Designing a nanobody against a DUF6794 domain-containing protein

How can a binder cover a surface that is both oily and acidic? This site on a DUF6794 domain-containing protein from Desulfobacterales mixes tryptophan, leucine, valine and proline with aspartate and glutamate, across helices and loops. Nonpolar groups gain from being shielded from water, whereas charged groups are costly to bury without a partner. Structures and outcomes here are computed rather than measured, with each substitution's effect inferred from a modelled interface.

Target sequence: MIPKSIGIELPLTIDEAVTTILNDLPLLDRTRLSAMGSDELYLIDREIGSQIAKDFRLWNGNDILLSDCLVAAQKFDEPTDPTFVIIHAVWQKLQDTHVLRLVKS

Starting nanobody: QVQLVQSGGGLVQAGGSLRLSCAASVRFVSPNIMGWYRQAPGKQRELVADIISSGITVYADSGKGRFTISRDNAKNTVYLQMNRLKPEDTAVYYCHAFVASEEREYAWGQGTQVTVSS

Backbone model:
Amino acid sequence: MIPKSIGIELPLTIDEAVTTILNDLPLLDRTRLSAMGSDELYLIDREIGSQIAKDFRLWNGNDILLSDCLVAAQKFDEPTDPTFVIIHAVWQKLQDTHVLRLVKS
Amino acid sequence: QVQLVQSGGGLVQAGGSLRLSCAASVRFVSPNIMGWYRQAPGKQRELVADIISSGITVYADSGKGRFTISRDNAKNTVYLQMNRLKPEDTAVYYCHAFVASEEREYAWGQGTQVTVSS
């Protein structure tokens, strides 16, 4: 079960949401997520996306975070679920801080 | 299931204006996000603008300052006002909507051709 929100502060930016997930998500296996390709992230969104949206009130008043997600979604060619945007950002953070990278064959 | 019906579009001279409309057929819940994408021949589909139900808007750079998105939540209809049109705006314009239910329903309109002649 994904932990409840950590107190009274909702993330208002993707960076804050990423920090909250990484600090407060014992059910999220960072090693597993870090090893996934970007084309597999829809599986994570399917597993925990609804809970993320609920915890961050993405559809229930947190328009600031939602707006930040819509701005970031422009980098995708298709309409992209705001929860996927957040999960992709978590994944990217792990790529940026993880020394191992996919080696071009 | 959300269905989107587009209207507007057509042929216009450079410098002209067009207004696109897109009505959502929903039963109980207004779409959380409505907006517009476009696709020119040989190019990938790209965002034009999004608007959330609260009225907050996001614009892509290509139409910023010339295009205005708005919505009428009572009618579940989104509008795109396009002013000072350029030949580079020639594309098929697609309305889209997102309803945030457990099923996370996406919908696309049928597309409408906008052609801007010099």

Numbering is sequential along each chain and follows no antibody scheme. The binder's three variable loops are called CDR1, CDR2 and CDR3. Each step alters the working design, meaning the best binder so far, and is compared with it.

1. What does leucine in place of Ile52, in CDR2, do? Prediction: The substitution is damaging, and Ile52 stays. Both side chains rest against Leu66 and Leu70 on a target helix, so the contacts do not explain the difference. The two are equal in size but branch at different atoms, which may affect the fit.

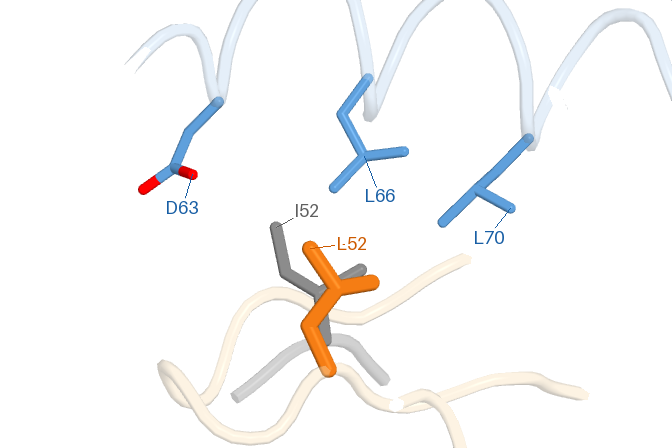
Leucine in place of Ile52, with the old side chain gray, the new one orange, and target residues Asp63, Leu66 and Leu70 blue. Only one of the repeated predictions is pictured each time, with dashes for its possible hydrogen bonds; only those that persist from model to model count as bonds in the text.

2. How does tryptophan in place of Val58, also in CDR2, fare? Prediction: Modelled binding is much weaker, so valine is kept. Val58 lies against the target's Leu70 and Val71, whereas the variant cannot be placed reliably on the target. The large indole ring probably needs more room than the helix leaves.

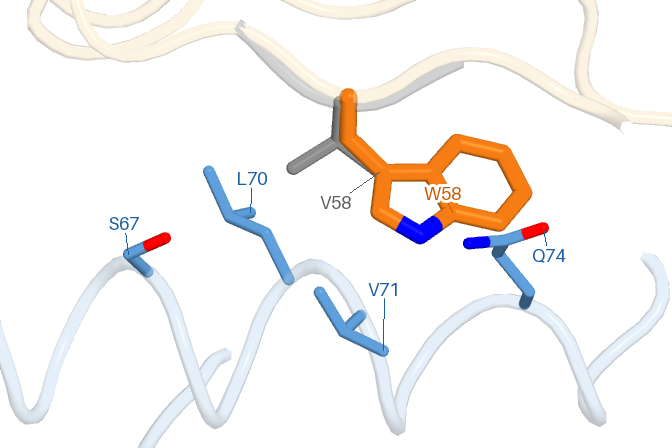
Tryptophan in place of Val58, overlaid on the earlier design's pose, with target Ser67, Leu70, Val71 and Gln74.

3. What about serine in place of Val58? Prediction: This is severely damaging, and Val58 remains. Again the binder finds no dependable position. Small, polar serine would cover the target's Leu70 and Val71 poorly. Taken with step 2, this suggests that the position needs both nonpolar character and modest size.

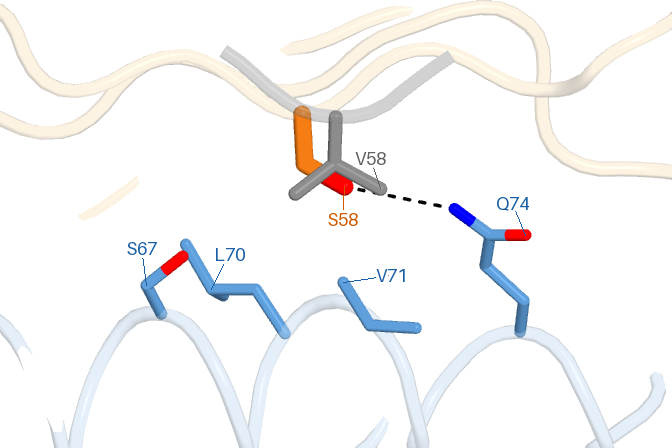
Serine in place of Val58, with target Ser67, Leu70, Val71 and Gln74.

4. What follows from methionine in place of Ile33 in CDR1, with histidine in place of Arg104 in CDR3? Prediction: The pair is damaging and is set aside. Ile33 touches target Trp59 and Leu70, while methionine keeps only Leu70. Arg104 forms salt bridges with target Asp45 and Asp81 and hydrogen bonds with Ser50 and Thr83. Histidine, shorter and mostly uncharged, merely grazes target Gly49 and Ser50. Either loss could account for the result.

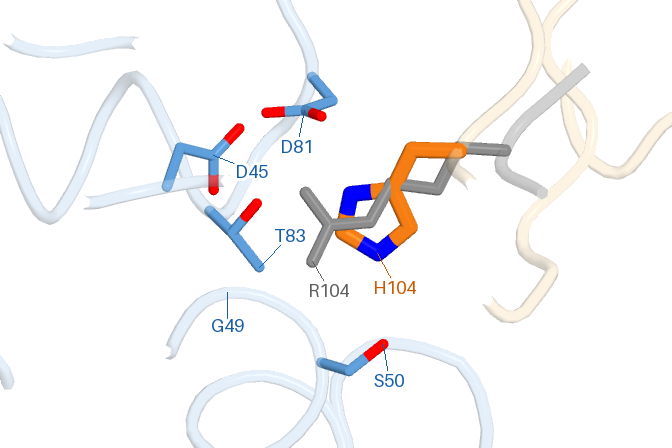
Histidine in place of Arg104, with target Asp45, Gly49, Ser50, Asp81 and Thr83.

5. How does the binder respond to lysine in place of Ser54 in CDR2, with leucine in place of Arg104? Prediction: Computed binding is far weaker, and neither is kept. The working design has a hydrogen bond from Ser54 to target Asp63 as well as the arginine's salt bridges, but the variant gives no trustworthy complex. Leucine cannot pair with aspartate, a plausible cause, although the long lysine may contribute.

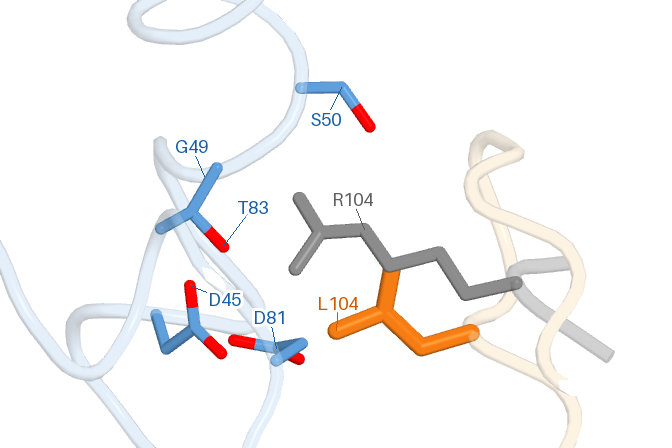
Leucine in place of Arg104, with target Asp45, Ser50, Asp81 and Thr83.

6. What is the effect of glutamate in place of Ile33? Prediction: It is highly damaging, so Ile33 stays. Isoleucine offers a nonpolar surface to target Trp59 and Leu70, and with glutamate the binding arrangement becomes uncertain. A negative charge is probably costly to bury here, particularly on an already acidic target surface.

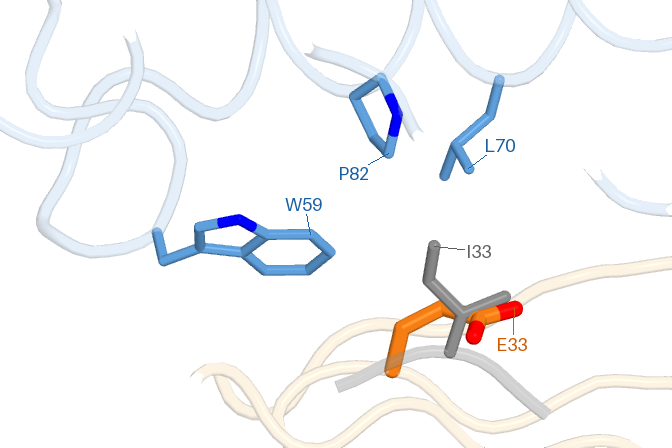
Glutamate in place of Ile33, with target Trp59, Leu70 and Pro82.

7. What happens in CDR3 with valine in place of Ala100 and phenylalanine in place of Tyr106? Prediction: The pair is advantageous, and both enter the working design. Valine meets target Trp59, as alanine does. Phenylalanine keeps tyrosine's contact with target Pro79 and also reaches Thr80 and Asp81. Without the hydroxyl, the ring may settle more closely against this loop, but the step cannot assign the gain to either substitution.

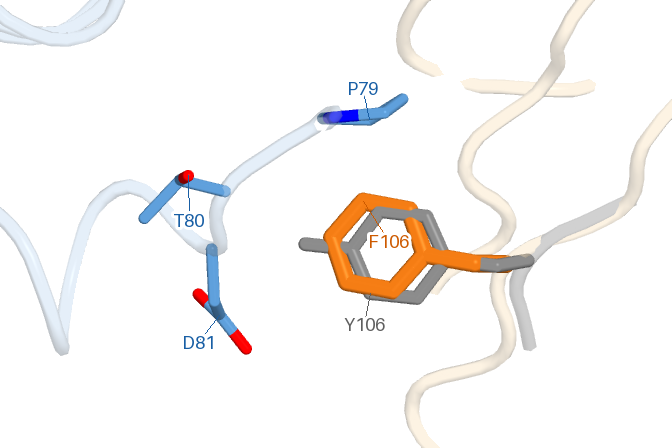
Phenylalanine in place of Tyr106, with target Pro79, Thr80 and Asp81.

8. How does isoleucine in place of Phe106 compare? Prediction: Expected binding is weaker, and Phe106 is retained. The ring lies along target Pro79, Thr80 and Asp81, whereas isoleucine makes no consistent contact. Binder Tyr37, His96 and Arg104 also lose their packing against target Glu78, Pro79 and Gly49, respectively. Being nonpolar is apparently not enough here, and a flat aromatic face is a common partner for proline.

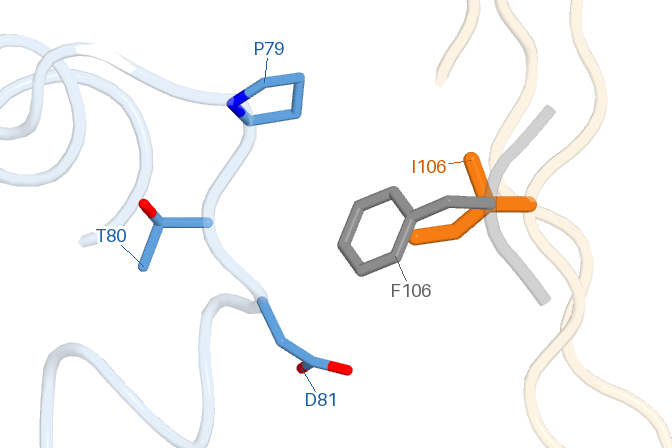
Isoleucine in place of Phe106, with target Pro79, Thr80 and Asp81.

9. What comes of tryptophan in place of the binder's Tyr59 in CDR2, with leucine in place of Phe98 in CDR3? Prediction: Together they are damaging, and both are dropped. Tyr59 only brushes target Gln74, while the new tryptophan makes a backbone hydrogen bond to it. Leucine keeps phenylalanine's contact with the target's own Trp59 but loses Asp81. The supporting contacts of binder Tyr37, His96 and Arg104 disappear as in step 8. These losses may outweigh the added bond.

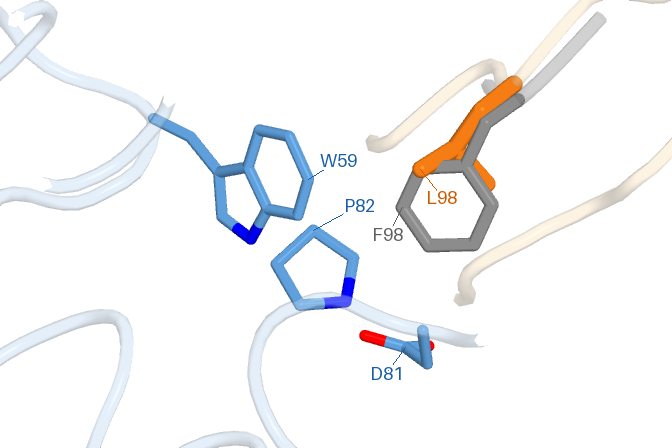
Leucine in place of Phe98, with target Trp59, Asp81 and Pro82.

10. What does phenylalanine in place of Ile56, in CDR2, bring? Prediction: Modelled binding is weaker, so Ile56 stays. Isoleucine sits against target Asp63, while phenylalanine meets Ser67 instead. The larger ring may not fit the original space, and its new contact apparently does not compensate.

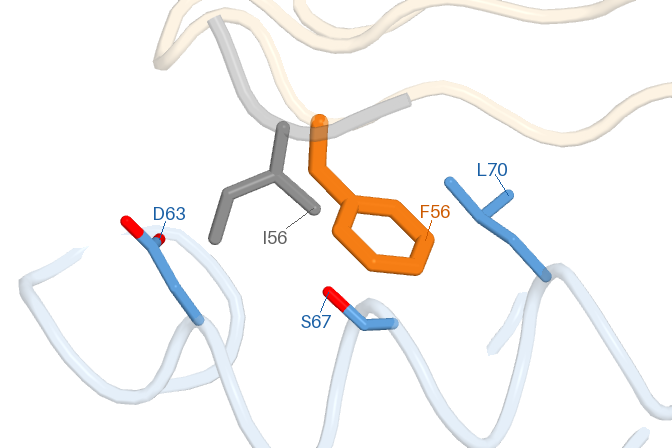
Phenylalanine in place of Ile56, with target Asp63, Ser67 and Leu70.

11. How does valine in place of Ile52 fare? Prediction: The substitution is advantageous and joins the working design. The shorter side chain keeps target Leu66 and gives up Leu70. Elsewhere, binder Pro31 replaces Asn32 against target Trp59, and Arg104 gains packing against target Asp45. Binder Ile33 loses target Leu70, and Ser54 loses its hydrogen bond to target Asp63. Unlike the leucine of step 1, valine preserves isoleucine's branching near the backbone while removing bulk, which may let the whole binder seat itself better.

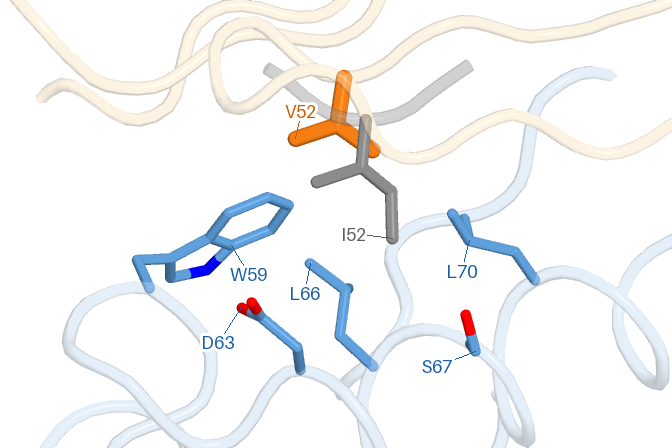
Valine in place of Ile52, with target Trp59, Asp63, Leu66 and Leu70.

12. What results from isoleucine in place of the binder's Tyr59, with tyrosine in place of Phe106? Prediction: The combination is damaging and is not carried forward. Position 59 only skims target Gln74 with either residue. Phe106, here touching target Pro79 and Asp81, gives way to a tyrosine that touches Pro79 alone. This agrees with step 7 in suggesting that the hydroxyl is unhelpful, though neither step isolates it.

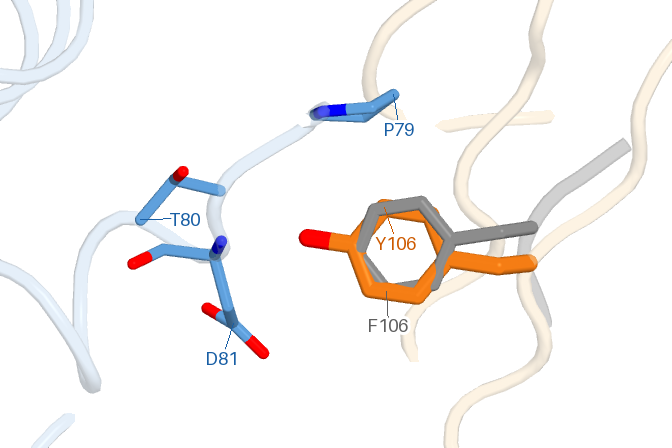
Tyrosine in place of Phe106, with target Pro79, Thr80 and Asp81.

13. What about arginine in place of Ile56, with tyrosine in place of Arg104? Prediction: Computed binding is much weaker, and the working design stands. Beforehand, Ile56 touches target Asp63, while Arg104 pairs with target Asp45 and Asp81 and hydrogen bonds to Thr83 and the Asp45 backbone. The variant has no reliable placement. Neutral tyrosine cannot supply those salt bridges, and a positive charge at position 56 does not rescue the design and may add harm of its own.

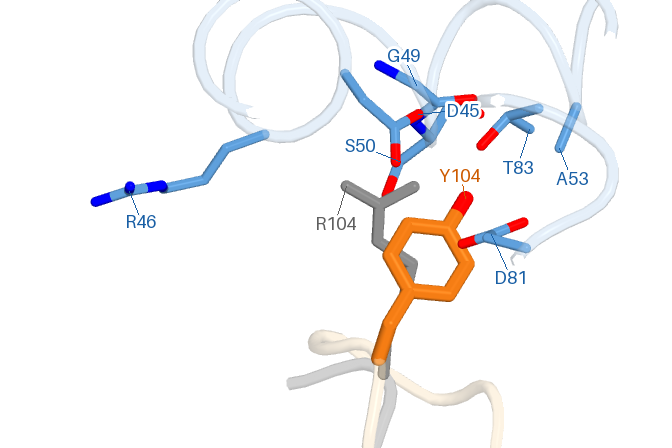
Tyrosine in place of Arg104, overlaid on the earlier design's pose, with target Asp45, Gly49, Asp81 and Thr83.

14. What is the effect of serine in place of Val29 in CDR1, with alanine in place of Val100? Prediction: Modelled binding is stronger, and both pass into the working design. Position 29 has no lasting contact with the target before or after, and position 100 meets target Trp59 either way. Binder Ile33 gains contact with target Pro82, but the contacts otherwise explain little. The return to alanine does show that Val100 is not essential, a reason for caution in crediting paired substitutions.

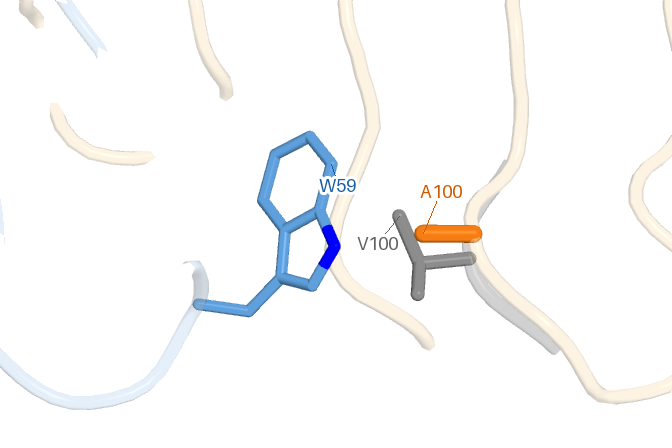
Alanine in place of Val100, with target Trp59.

15. What happens with leucine in place of His96 and valine in place of Phe106, both in CDR3? Prediction: The pair is severely damaging and is discarded. Leucine keeps histidine's contact with target Pro79, but valine loses the ring's hold on Pro79 and Thr80. Framework Tyr37 loses both its packing against target Glu78 and its hydrogen bond to that residue's backbone, and binder Phe98 parts from target Trp59. The resemblance to step 8 points to the missing ring, although Leu96 may share responsibility.

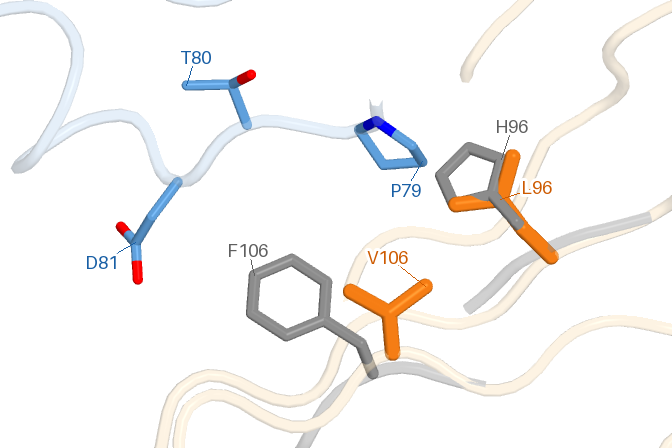
Valine in place of Phe106 and leucine in place of His96, with target Pro79, Thr80 and Asp81.

16. How does the binder respond to lysine in place of Ile33, with methionine in place of Phe106? Prediction: Expected binding is far weaker, and neither is adopted. Ile33 touches target Trp59 and Pro82, whereas lysine lies against Leu70, and binder Val52 picks up a contact with target Trp59. Methionine keeps target Pro79 but loses Thr80. A charge in a nonpolar setting and the loss of the ring are both plausible causes.

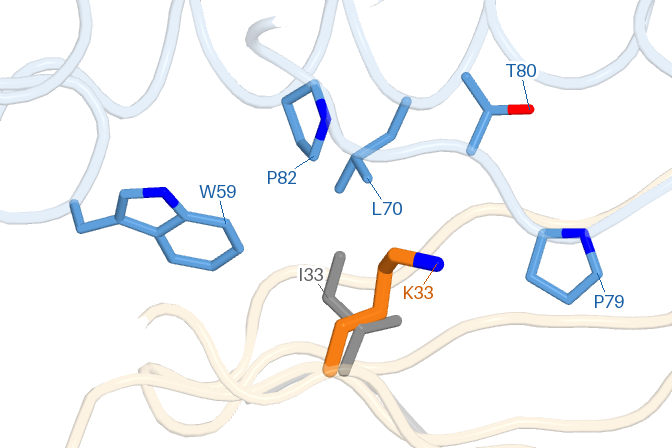
Lysine in place of Ile33, with target Trp59, Leu70, Pro79, Thr80 and Pro82.

The best design overall is the working design from step 14. It carries serine in place of Val29, valine in place of Ile52 and phenylalanine in place of Tyr106, with position 100 back at its original alanine. Its predicted binding is much stronger than that of the starting nanobody, and its interface is modelled with confidence.

Final nanobody: QVQLVQSGGGLVQAGGSLRLSCAASVRFSSPNIMGWYRQAPGKQRELVADIVSSGITVYADSGKGRFTISRDNAKNTVYLQMNRLKPEDTAVYYCHAFVASEEREFAWGQGTQVTVSS

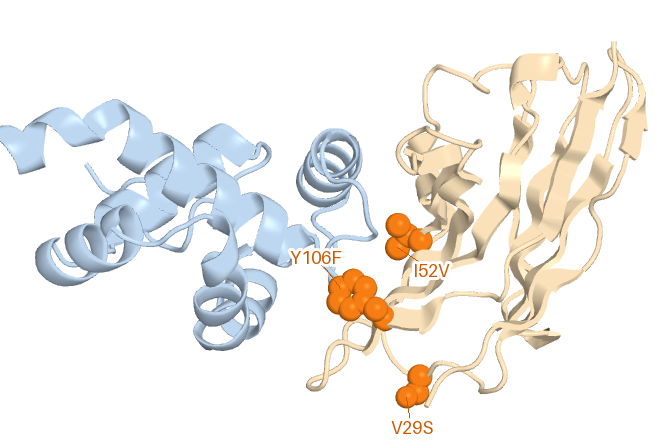
The whole final complex, with the target pale blue, the binder pale orange and the side chains that differ from the start as orange spheres.

What does this target want from a binder? Along the helix bearing target Asp63, Leu66, Leu70 and Val71, the predictions favor compact, nonpolar side chains that branch near the backbone: Val52, Ile56 and Val58. Around target Trp59 they favor an uncharged, nonpolar surface, supplied by binder Pro31, Ile33, Phe98 and Ala100.

At the target loop around Pro79, the predictions favor an aromatic ring at position 106, with phenylalanine the preferred choice, alongside binder His96. Framework Tyr37 and Trp108 also meet this loop, and Leu47 meets target Gln74, but their preferences are untested. For target Asp45 and Asp81, the favored partner is the long, positively charged Arg104. Every design lacking it fares worse, although each also carries another substitution.

The predictions argue against bulky rings at binder positions 56 and 58, serine at 58, leucine at 52, charge at 33 and nonaromatic side chains at 106. They favor a close nonpolar fit over sheer size, with positive charge placed where it can pair with the target's aspartates.